The target is an MBL fold metallo-hydrolase from Streptomyces.

Target sequence: MGGEYTEETYGEVTVLVGARRGAYPYANSLLVRGTDATLVVDPSLSLGDGAPPADAVLVSHAHEDHIAGLGSYDVPVHIHVGDLGPLRSRELMVAGFGYPPEEARAADRMLRDDFHVTGRPDALGFSDGTVFDLGGRTVTVVHLPGHTPGHSGFLIEPDGFLFVADMDLTSFGPFYGDARSDLADFEASMRRCGDIDARWYGTAHQKGVIEGHRSSGAGSPSTRRWSNGGRRHCWPS

Starting nanobody (VHH), numbered sequentially along the chain: EVQLVESGGGLVQTGDSLRLSCAASGSISSSYAMAWFRQAPGKQRELVARVYGRIGWEYADFAKVRFTISRDTAKQTVYLQMSSLRPEDTAVYYCAVDTGGRTYWGQGTQVTVSS

Nothing here is measured at the bench: all structures and effects on binding are computed.

The first variant combines G56I and E58Y in CDR2, and it scores far below the starting design, which remains the template. In the template, binder Gly56 only grazes target Val131 and Phe132, while binder Glu58 hydrogen-bonds to target Ser127 and Thr130 and rests against the latter. The variant cannot be placed reliably on the target. Isoleucine may crowd a tight spot, or tyrosine may disrupt the polar contacts, but the pair does not separate these possibilities.

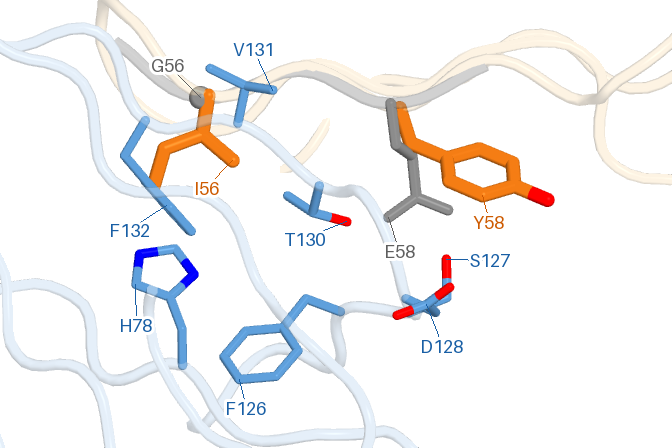
G56I and E58Y overlaid on the template pose near target Ser127, Thr130, Val131 and Phe132, with old side chains gray, new ones orange and target residues blue. Dashes in these pictures mark polar contacts in a single prediction; the description keeps to bonds found in a majority of the models.

With A33I in CDR1 and Y52T in CDR2, predicted binding is sharply reduced. Binder Ala33 touches target Leu124. Binder Tyr52 lies against target His78, Leu124, Gly125, Phe126 and Thr130, and hydrogen-bonds to the Gly125 backbone. No dependable complex emerges after mutation. Threonine is probably too short to cover the patch beneath the aromatic ring, though added bulk at position 33 could also contribute.

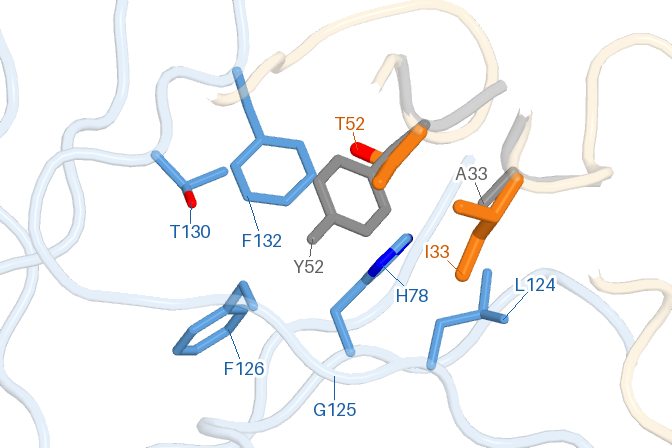
A33I and Y52T overlaid on the template pose, with target His78, Leu124, Gly125 and Phe126.

Pairing I55V with G56I is predicted to diminish binding greatly. Binder Ile55 sits against target Ala37 and Phe132, and its backbone hydrogen-bonds to that of target Asp133. Valine could in principle keep that bond, but the variant's placement is uncertain. Replacing flexible Gly56 with a branched residue is the more drastic change and so the likelier cause.

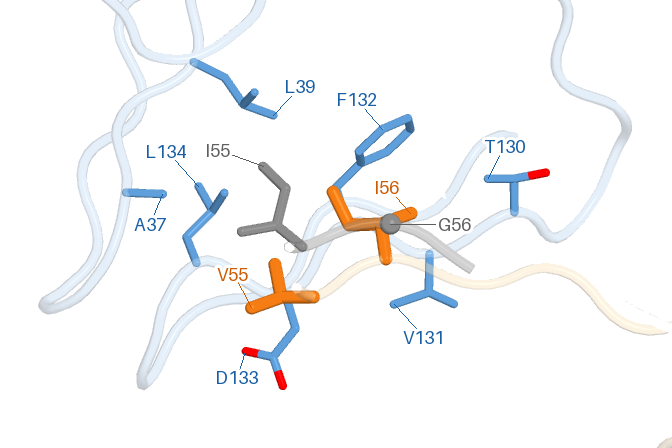
I55V and G56I superimposed on the template pose, beside target Ala37, Phe132 and Asp133.

Y32W, in CDR1, outperforms the template in silico and is carried forward. Neither the old tyrosine nor the new tryptophan makes a lasting contact with the target, so the contacts do not explain the gain. The larger ring might help shape the binder's own loops.

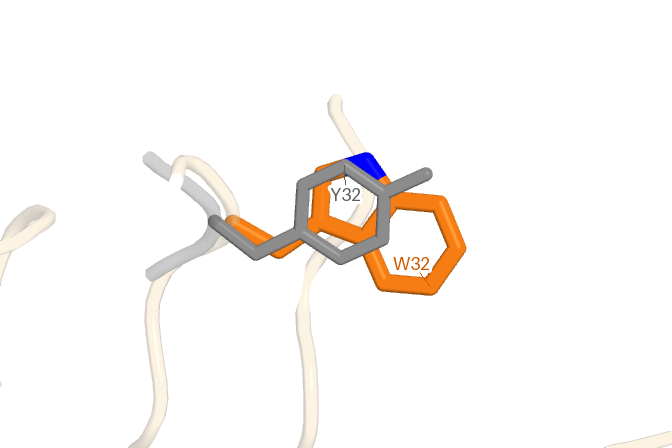
Y32W, with no target residue near enough to be drawn.

The CDR2 mutations R50T and I55Y together score far below the new template. Binder Arg50 only brushes target Gly125, whereas Ile55 fits against target Ala37 and Phe132. The variant has no well-defined bound position. Tyrosine may be too large for the isoleucine's site, or arginine may have a structural role within the binder.

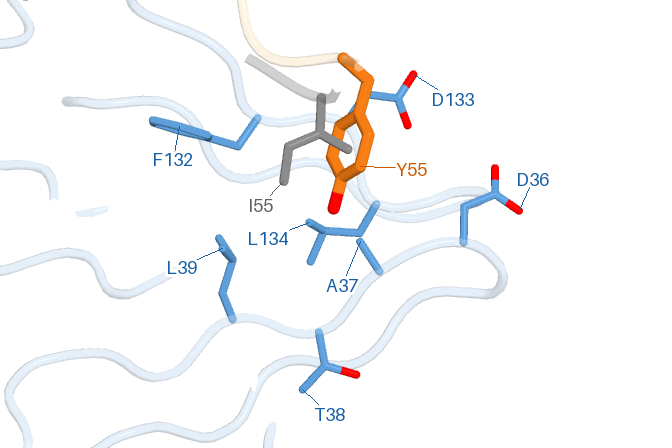
I55Y overlaid on the template pose, near target Ala37, Phe132 and Asp133.

G100S, in CDR3, is expected to hurt binding badly. The backbone of binder Gly100 hydrogen-bonds to Arg88, on a target helix. Serine loses that bond and lies against target loop residues Pro121 and Asp122 instead. Glycine allows backbone angles that other residues disfavor, so the mutation may reshape CDR3, and the new contacts apparently do not compensate.

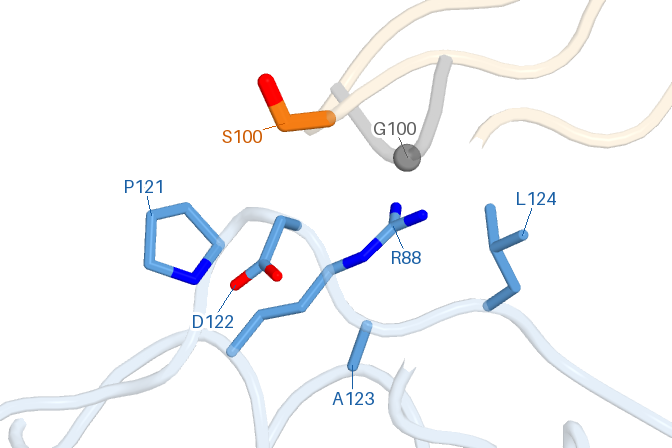
G100S with target Arg88, Pro121 and Asp122.

A variant carrying G56Y in CDR2 and D98S in CDR3 underperforms by a wide margin in silico. It adds a large ring where binder Gly56 skims target Val131 and Phe132, and shortens binder Asp98, which leans on target Leu124. With no trustworthy model of the complex, the loss cannot be assigned to either mutation.

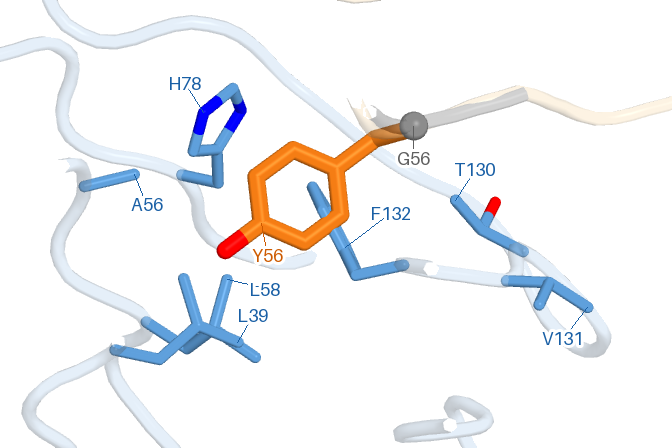
G56Y superimposed on the template pose, with target His78, Thr130, Val131 and Phe132.

Predicted binding is much reduced by S31Q with Y52N. In the template, binder Ser31 meets target Pro76, and Tyr52 covers the strand residues around target His78 and Leu124. The variant settles into no clear binding mode. Both variants that put a small polar residue at position 52 fare poorly, which suggests that the ring matters, although each carries a second mutation.

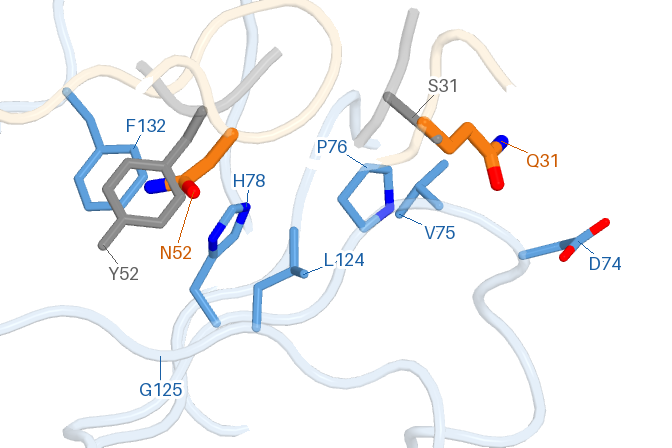
S31Q and Y52N with target Pro76, His78, Leu124 and Gly125.

E58N is predicted to boost binding, and it joins Y32W in the template. Like the glutamate before it, binder Asn58 hydrogen-bonds to target Ser127 and Thr130 and rests against Thr130, so the contacts alone do not account for the improvement. Target Asp128 is nearby, and a neutral amide may keep the hydrogen bonds while easing repulsion between negative charges.

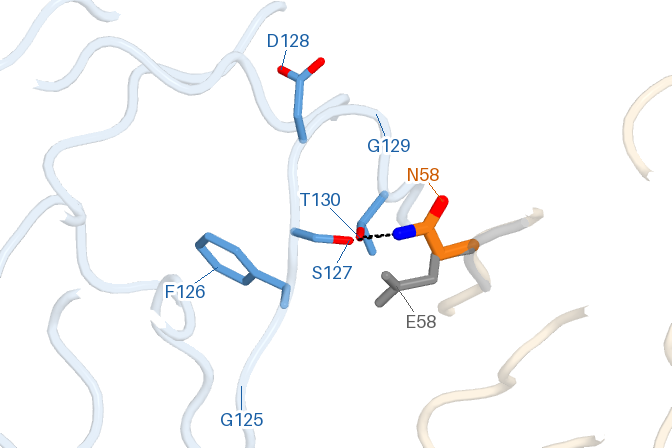
E58N beside target Ser127, Asp128 and Thr130.

On its own, G56Y scores far below the updated template. Binder Gly56 makes only glancing contact with target Val131 and Phe132, yet with tyrosine there the nanobody cannot be positioned with confidence. This mutation is enough for a large predicted loss, so its earlier pairing with D98S says little about position 98.

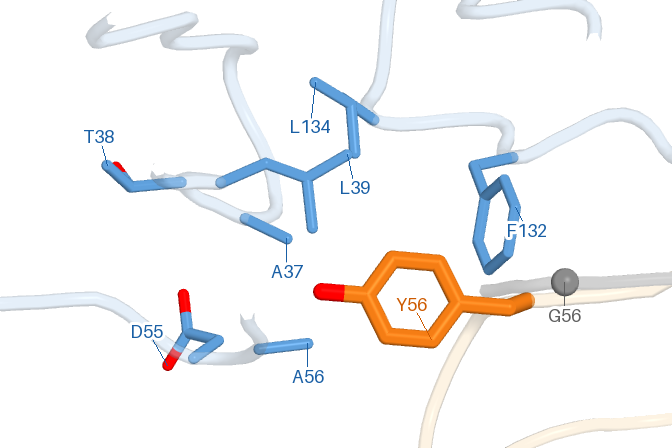
G56Y with target Ala37, Leu39, Asp55 and Phe132.

G56I alone is also expected to hurt binding severely. The light touch on target Val131 and Phe132 again gives way to an unresolved complex. Gly56 lies between binder Ile55 and Trp57, whose backbones hydrogen-bond to those of target Asp133 and Val131. A bulky side chain probably crowds or distorts this close pairing with the target strand, which could also explain both earlier variants containing G56I.

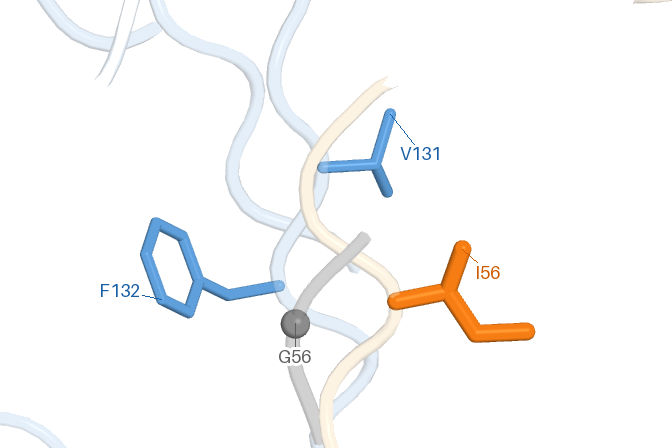
G56I overlaid on the template pose, next to target Val131 and Phe132.

With W57F in CDR2, predicted binding is essentially unchanged, and the template keeps tryptophan. Phenylalanine preserves both the backbone hydrogen bond and the packing with target Val131, but gives up contact with target Asp133. That contact appears dispensable, with the smaller aromatic ring serving about as well.

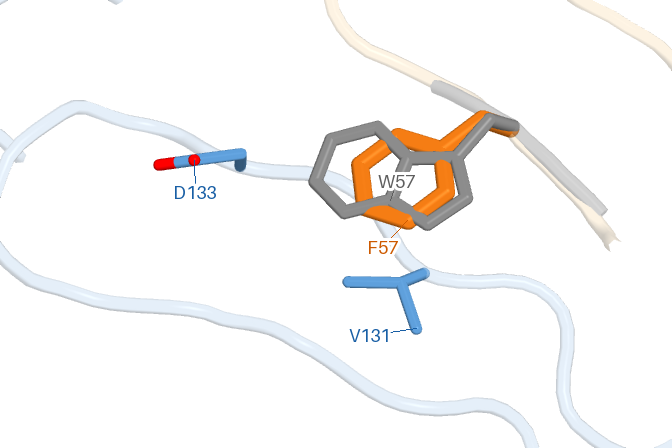
W57F with target Val131 and Asp133.

Combining A33S in CDR1 with D98E in CDR3 greatly improves predicted binding, and both mutations enter the template. Binder position 33 stays at the fringe of target Leu124 as either alanine or serine. Binder Glu98 keeps the aspartate's contact with Leu124 and, being a methylene longer, reaches target Arg88 to form a salt bridge. Elsewhere, binder Ser31 gains a hydrogen bond to the backbone of target Asp122, while binder Gly100 loses its bond to Arg88 and binder Trp57 loses contact with target Asp133. The salt bridge is a plausible source of the gain, but neither mutation is tested alone.

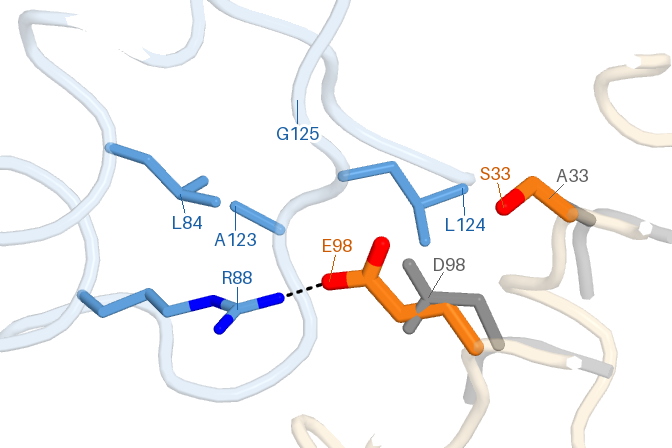
A33S and D98E with target Leu84, Arg88 and Leu124.

S31P, in CDR1, underperforms in silico and is not kept. Binder Ser31 lies against target Pro76 and Asp122 and hydrogen-bonds to the Asp122 backbone. Proline retains the packing and adds target Leu124, but it has neither a hydroxyl nor a backbone NH, and the hydrogen bond disappears. That loss, perhaps along with a stiffer loop, seems to outweigh the added contact.

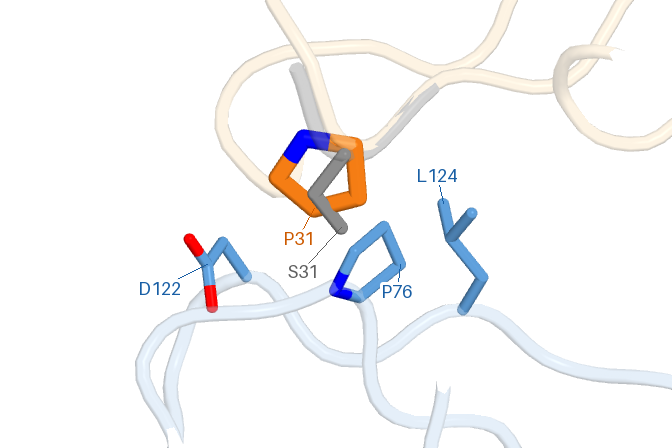
S31P with target Pro76, Asp122 and Leu124.

The best design overall carries Y32W, A33S, E58N and D98E. It scores far above the starting nanobody, and its interface is predicted with confidence.

Final sequence: EVQLVESGGGLVQTGDSLRLSCAASGSISSSWSMAWFRQAPGKQRELVARVYGRIGWNYADFAKVRFTISRDTAKQTVYLQMSSLRPEDTAVYYCAVETGGRTYWGQGTQVTVSS

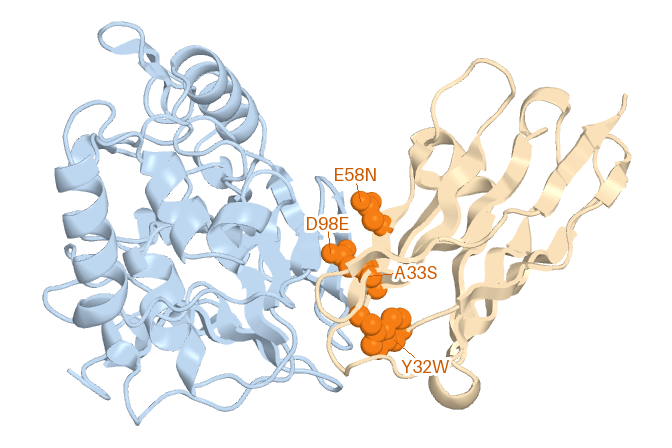
The whole final complex, with the target pale blue, the binder pale orange and the side chains that differ from the start as orange spheres.

Against this target, the predictions favor a binder whose CDR2 carries most of the interface, with the backbones of positions 55 and 57 paired to the target strand at Asp133 and Val131. The preferred arrangement has isoleucine at 55 against target Ala37 and Phe132, glycine at 56, and either tryptophan or phenylalanine at 57. Binder Tyr52 supplies a broad aromatic contact around target His78 and Leu124 to Phe126. At 58, neutral asparagine is favored over glutamate for hydrogen bonding to target Ser127 and Thr130, and in the final model it also bonds to the backbone of target Asp128. Binder Arg54, never varied, forms a salt bridge with target Asp55 and a hydrogen bond to the backbone of target Asp36.

In the binder's other loops, the predictions favor a hydrogen-bonding serine at 31, tryptophan at 32 despite its lack of steady target contact, and a glutamate at 98 that reaches target Arg88, accompanied by serine at 33. They argue most clearly against bulky residues at 56, serine in place of Gly100, and proline at 31. Small polar residues at 52 and tyrosine at 55 also look unfavorable, though that evidence comes only from paired mutations.